Side-chain swaps in a minibinder against a NifU N-terminal domain protein

A phenylalanine close to the target's N-terminus marks the binding site, offering its aromatic ring from a helix that also carries a tyrosine and several acidic residues. The target is the NIF system FeS cluster assembly NifU N-terminal domain-containing protein from Candidatus Paceibacterota, and the binder is a 78-residue minibinder. All structures are computed, and effects on binding are judged from those models rather than measured.

Target sequence: MSDFYQEALIAEYREPRNQGALVNPDIEHMETNSSCGDQVTITLKLSEDKKTIDDVKWSGKGCSVSQTSMSLLSDKLIGADLDLVKTWQKQDLLPFFGMEDIAAGREKCFTMGLMAVKKAIMNWENK

Starting binder: QSPEEAAKRLKKALIFLLQQIKRYARGGESSFELVKRLVKKMLEEMPPGFAERLKARALREFPQYRDRIERLFEAIEQ

This is the structural model for those sequences.
Amino acid sequence: MSDFYQEALIAEYREPRNQGALVNPDIEHMETNSSCGDQVTITLKLSEDKKTIDDVKWSGKGCSVSQTSMSLLSDKLIGADLDLVKTWQKQDLLPFFGMEDIAAGREKCFTMGLMAVKKAIMNWENK
Amino acid sequence: QSPEEAAKRLKKALIFLLQQIKRYARGGESSFELVKRLVKKMLEEMPPGFAERLKARALREFPQYRDRIERLFEAIEQ
């Protein structure tokens, strides 16, 4: 991985995108990683037809990998189709990091935000 | 490196760079120097024509930020 990918990831961690909480979200969800105590809270605003995401805010505690992952994911979520988001896997996130793979010990941190978003959508749809 | 592997690498680079351009387009001046530096450095490693493809794609994806995108690419060409 070239130096500039790592430089961009460091900058993302220092100045995360979409941090905070939406005032009147359509979906709100909190996820905790019981293994390490990482926590993320996600708020989503949906389009009028409830098929796409208009806005997202997130907050939480965690390692740099989980925070950077959530920051980059949050920007990808804006404008995304809910049904498509539910199909995303680790492999779909790696290009945003300029990576082909992630170390096994960091995989849970890397995917925590994605797993939380997918759960949030599915729980909301099952109401 | 096979043509298929080269295409995959270029697709990853395109996705990553569009995301960085979006950071500037939405976020504004505070990210300009960072995004300019990253895009310029990465373009130096790309084949001929990639910069034009990236700019065209960014203008298509983010037409509401055309002025910022144009400014960014003008600065990179300096």

The binder initially meets the target with two helices. Helix 1 lays I15 against target P95 and F96, places F16 against target Y5 and A8, and extends polar side chains toward target E12, E15, R17, D75 and E100. Helix 2 covers target F4 with L38 and M42. Each step applies one or more swaps to the template, meaning the best design so far, and is compared with it.

Step 1. R26L replaces a helix 1 arginine that forms a salt bridge with target D75. The modelled interaction gets weaker, and the starting design remains the template. The variant has no reliable placement on the target, so its contacts are unknown. Leucine cannot pair with a carboxylate and probably suits this charged area poorly.

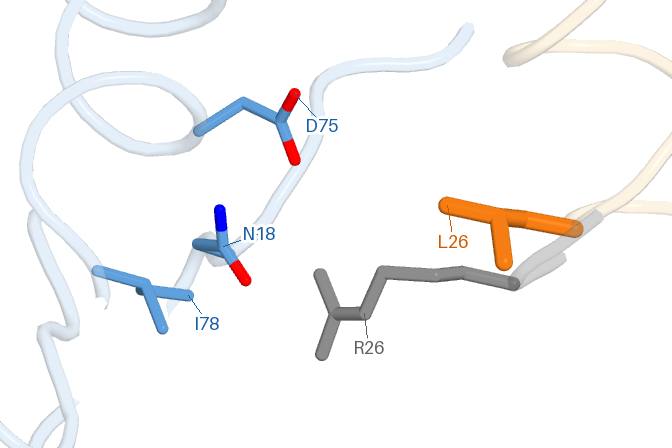
The R26L swap near target N18, D75 and I78, with the old side chain in gray, the new one in orange and target residues in blue. The close-ups each come from a single predicted structure, whose polar contacts are dashed; some don't hold up in repeat predictions, and the text doesn't count them.

Step 2. A13W, I15A and R37H are made together. In helix 1, A13 grazes target Y5 and I15 rests on target P95 and F96, while R37 in helix 2 pairs with target E7. The combination is predicted to weaken binding and is dropped. No dependable complex emerges. Crowding by tryptophan, lost hydrophobic contact at position 15 and a lost charge pair are all plausible causes that this step cannot separate.

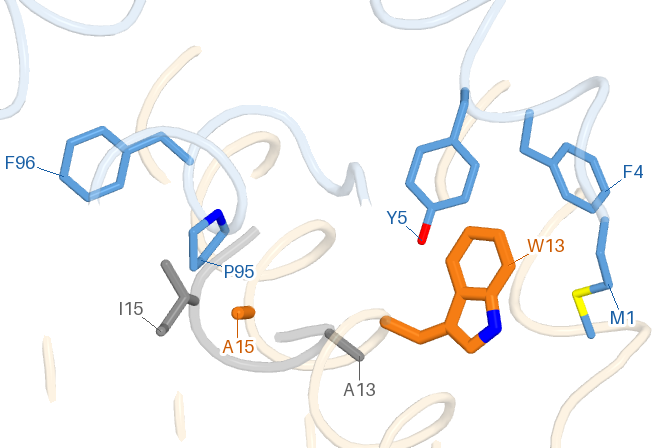
A13W and I15A with target M1, F4, Y5, P95 and F96.

Step 3. K12L changes a helix 1 lysine that lies against target P95 and forms a salt bridge with target E100. The modelled interface improves, and L12 enters the template. Leucine gives up the salt bridge but fits against both P95 and E100, and binder M46 gains contact with target M1. A branched nonpolar side chain may sit more snugly beside the proline ring than flexible lysine does.

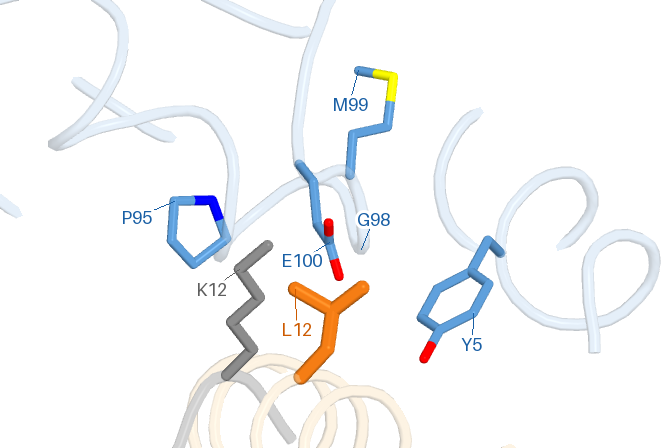
K12L among target Y5, P95, G98, M99 and E100.

Step 4. Q19K, K22H and R26E alter successive turns of helix 1. In the template, Q19 leans on target F96, K22 brushes target D75, and R26 pairs with that same aspartate. By the model, the variant is far less likely to bind, so the template is unchanged. Its position on the target is uncertain. Repulsion is a reasonable suspect, since E26 would face target D75 and K19 would lie near target R17, but none of the swaps is isolated here.

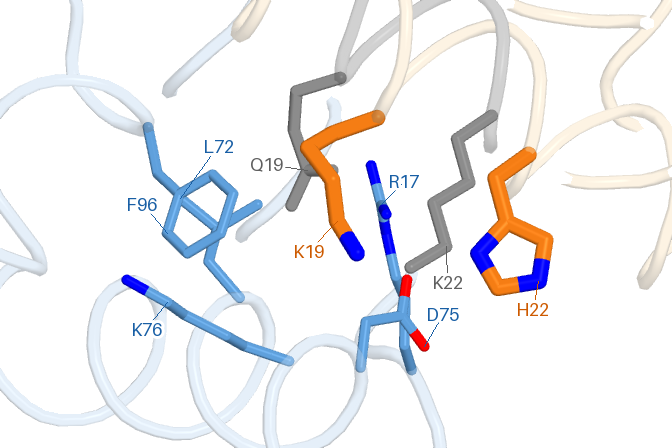
Q19K and K22H beside target R17, L72, D75, K76 and F96.

Step 5. G27Q adds a side chain at a helix 1 position with no consistent target contact. The swap is predicted to be damaging and is not adopted. Q27 only skims target R17, while binder F16 gains contact with target F4 and binder M46 loses target M1. These small shifts do not clearly explain the result.

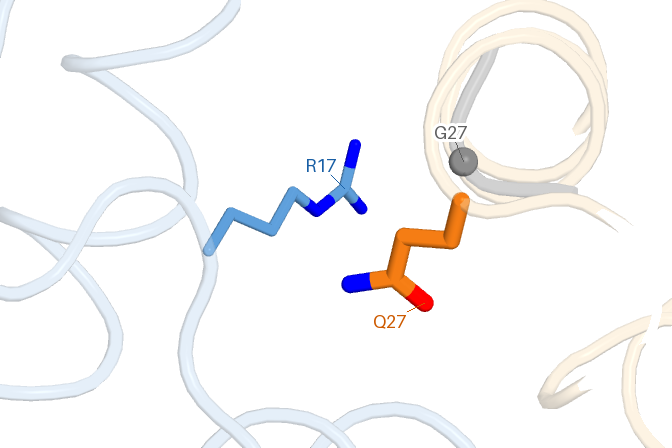
G27Q next to target R17.

Step 6. Q19E puts a negative charge on the helix 1 residue that rests against target F96. The modelled interface deteriorates, and the template keeps Q19. The glutamate contacts target L72 and F96 and forms a salt bridge with R17, but also sits near the like charge of D75. Binder K22 gains a salt bridge to D75, whereas binder K8 loses its bridge to target E100, and binder R23 and L34 lose packing against target R17 and A11, respectively. The repulsion and these losses may outweigh the new charge pairs in this template.

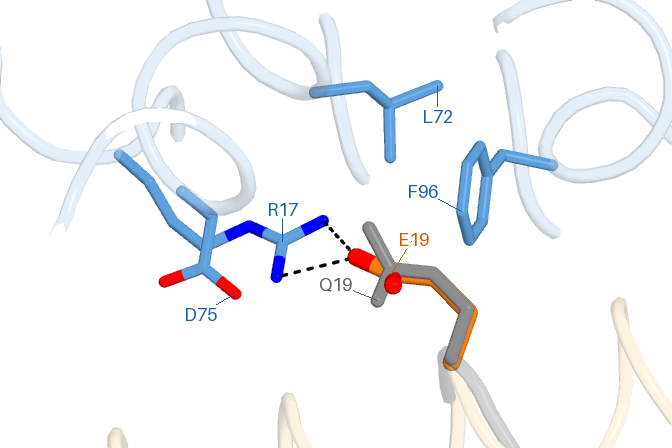
Q19E with target R17, L72, D75 and F96.

Step 7. K8G, R9H and R23Q replace three basic residues of helix 1. K8 pairs with target E100, and R9 lightly touches target M1. R23 forms a salt bridge with target E12, hydrogen-bonds to the backbone of E15 and lies against R17 despite their shared charge. The modelled interaction gets much weaker, and the set is discarded. The model cannot place this variant with confidence. Lost pairing with the target's glutamates is a likely contributor, and glycine may also loosen the helix, though the share of each swap is unknown.

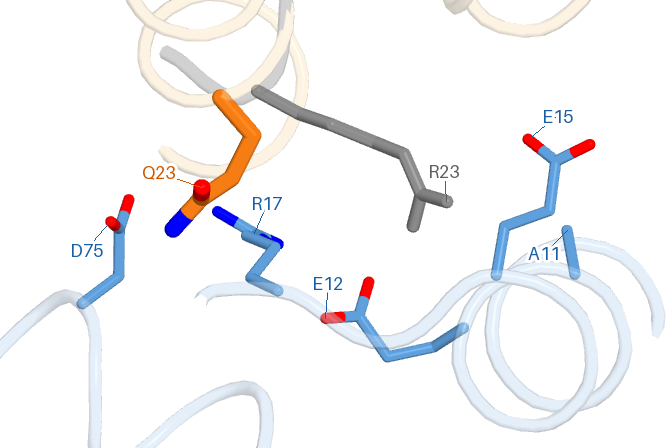
R23Q, with the variant laid onto the earlier design's pose, near target A11, E12, E15, R17 and D75.

Step 8. F16L exchanges the helix 1 aromatic ring that sits against target Y5, A8 and F97 for a smaller aliphatic group. This single swap is predicted to weaken binding greatly, so F16 stays. No trustworthy bound arrangement is found. Because leucine is also hydrophobic, the result suggests that this spot needs the size and flat shape of the ring.

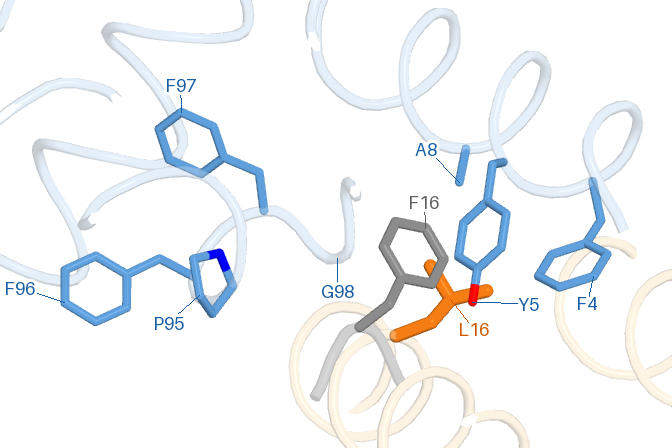
F16L surrounded by target F4, Y5, A8 and P95 through G98.

Step 9. R37H, K41M and M42Q all fall in helix 2. R37 and K41 form salt bridges with target E7, K41 also lies along target F4, and M42 covers target F4 and Y5. The variant is less likely to bind, by the model, and is set aside. Its contacts cannot be read reliably. The swaps remove positive charge beside E7 and put a polar amide against aromatic rings, and either change could be responsible.

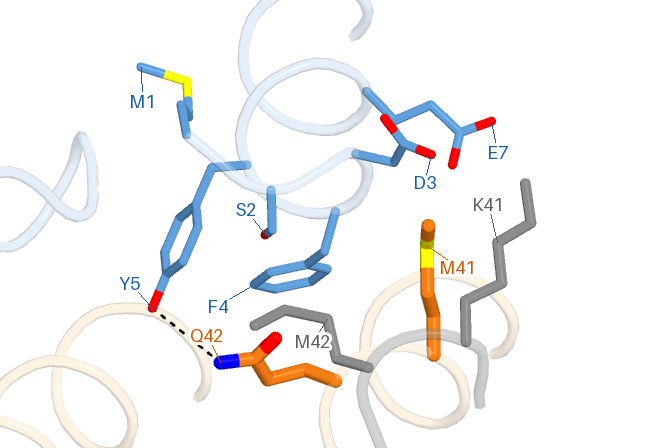
M42Q and K41M facing target M1 through Y5 and E7.

Step 10. L12R returns a positive charge to helix 1, where leucine contacts target P95 and E100. The swap is predicted to be tolerated, with essentially no change, and the template retains L12. Arginine lies against E100 and forms a salt bridge with it, but leaves P95. Binder K8 loses its own bridge to E100, and binder R23 and M46 lose packing against target E12 and M1, respectively. One charge pair appears to replace another. The contacts do not show why arginine matches leucine when lysine does not.

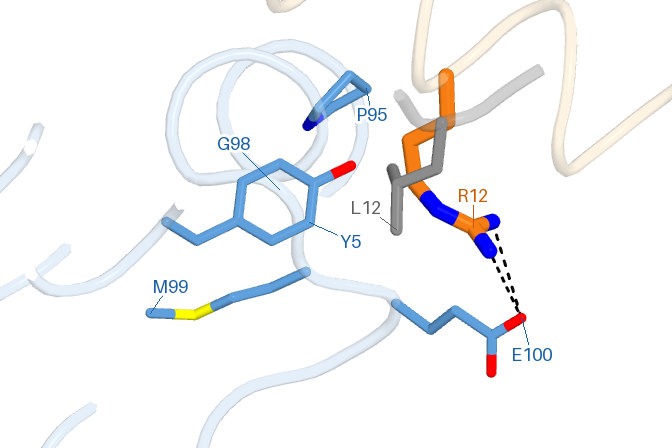
L12R near target Y5, P95, G98, M99 and E100.

Step 11. K41N shortens and neutralizes the helix 2 lysine that touches target F4 and pairs with target E7. The modelled interaction stays about the same, and the swap is not carried forward. Asparagine still contacts F4, and binder L38 gains contact with that ring. The salt bridge from position 41 seems dispensable, perhaps because binder R37 also pairs with E7.

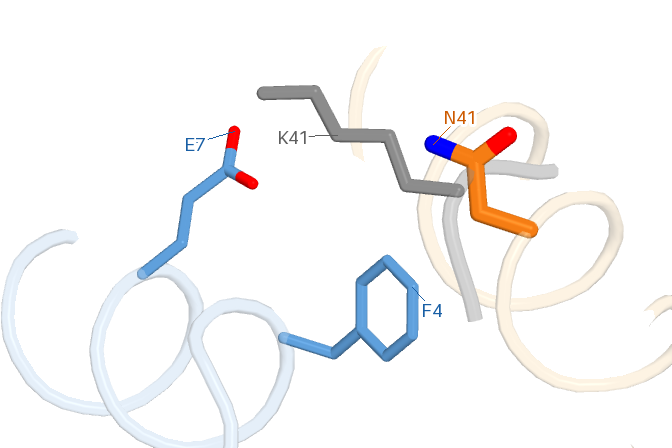
K41N beside target F4 and E7.

Step 12. M42F introduces a ring in helix 2 where methionine nestles against target F4 and Y5. The modelled interface deteriorates, leaving M42 in place. F42 contacts F4 but not Y5. Binder A13 gains a backbone hydrogen bond to target Y5, and binder F16 and L17 reach target F4, while binder L38 and M46 lose target E7 and M1, respectively. The rigid ring probably forces a repacking that fits less well overall, despite the added contacts.

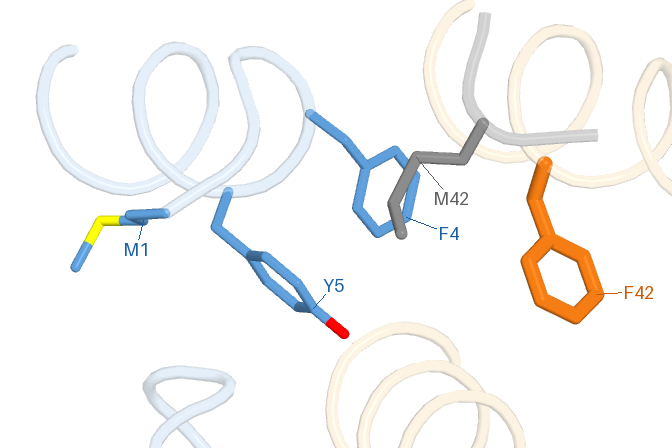
M42F with target M1, F4 and Y5.

Step 13. I15Q substitutes an amide for the helix 1 isoleucine resting on target P95 and F96. Binding is predicted to weaken, and I15 is kept. The variant does not settle into a credible complex. Proline and phenylalanine side chains offer glutamine no good hydrogen-bonding partner, so a nonpolar residue probably suits this patch better. That reading also fits step 2, which includes I15A.

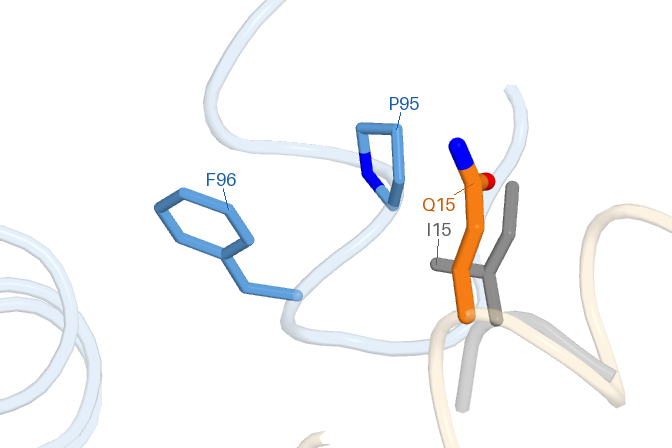
I15Q against target P95 and F96.

Step 14. E45S changes a helix 2 glutamate that lies against target F4. The modelled interaction gets much stronger, and S45 joins the template. Serine only grazes F4, and binder F16 now reaches that ring. Meanwhile, binder I15 loses target P95, and binder R23 loses its packing against target E12 and its hydrogen bond to the E15 backbone. Removing a long, charged side chain from beside F4 may let the ring settle among the binder's nonpolar residues, and may also ease repulsion from the target's acidic helix.

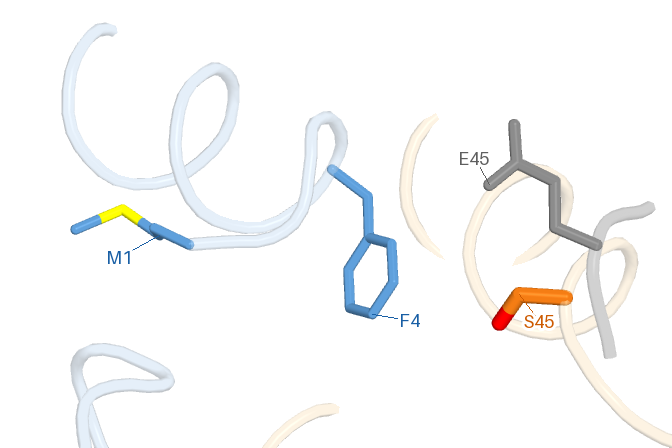
E45S near target M1 and F4.

Step 15. Q20L makes a helix 1 position hydrophobic where glutamine has only marginal contact with target A8. The swap is predicted to be damaging, so Q20 remains. Leucine makes similarly faint contact with target F4. Elsewhere, binder L12, I15 and F16 gain packing against target G98, P95 and F96, respectively. The contacts do not account for the outcome, although leucine itself appears to find little to cover.

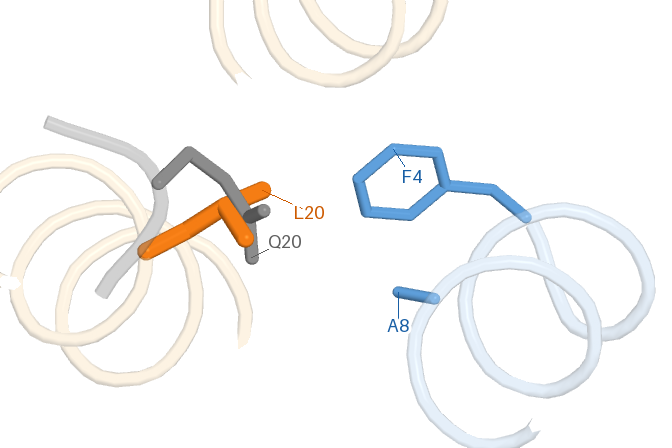
Q20L with target F4 and A8.

Step 16. L18G, Q19E and G27Q are combined in helix 1. Neither L18 nor G27 has a lasting target contact, while Q19 lies against target F96 and makes backbone-mediated hydrogen bonds with target R17 and F96. Together the swaps are predicted to strengthen binding, and all three are adopted. G18 makes no steady contact either. E19 keeps the packing against F96 and pairs with R17, though it lies close to target D75, and Q27 hydrogen-bonds to target E15. Binder L34 and L38 gain target E7 and F4, respectively, binder K22 loses packing against D75, and binder R23 no longer sits near the like charge of R17. Q19E and G27Q each weaken the modelled interaction when made alone, so their effect seems to depend on context. They may cooperate, or rely on G18 or the inherited S45, and the steps do not distinguish these possibilities.

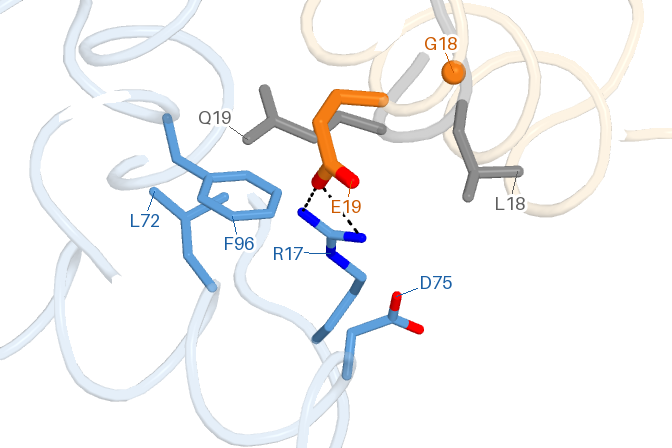
Q19E and L18G with target R17, L72, D75 and F96.

The best design comes from step 16 and carries K12L, L18G, Q19E, G27Q and E45S. By the model, it is far more likely to bind than the starting design, and its interface is predicted with confidence.

Final binder: QSPEEAAKRLKLALIFLGEQIKRYARQGESSFELVKRLVKKMLESMPPGFAERLKARALREFPQYRDRIERLFEAIEQ

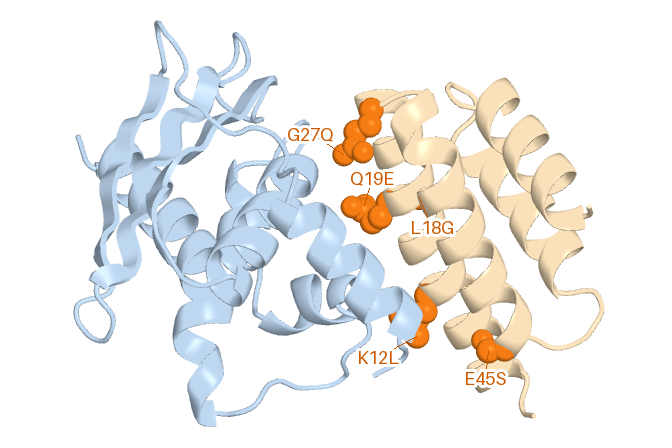
The whole final complex, with the target in pale blue, the binder in pale orange and side chains that differ from the start as orange spheres.

The predictions favor a hydrophobic center covering target F4, Y5, A8, P95 and F96. On the binder, this means an aromatic ring at position 16, a branched nonpolar residue at 15, and leucine at 38 alongside a flexible methionine at 42. Leucine and arginine serve about equally at 12. The largest predicted gain comes from placing a small, neutral serine at 45, next to target F4.

Around this center, the predictions favor complementary polar groups. In the final model, binder K8 pairs with target E100, K22 with target D75, R23 and R26 with target E12, and R37 and K41 with target E7, although asparagine is tolerated at 41. Binder E19 and Q27 engage target R17 and E15, but are favored only as part of the combination with G18 in the S45 template. The models argue against shrinking F16, making position 15 polar, placing phenylalanine at 42 or glutamate at 45, putting leucine at 20 or 26, and stripping several basic residues from the face that meets the target's acidic side chains.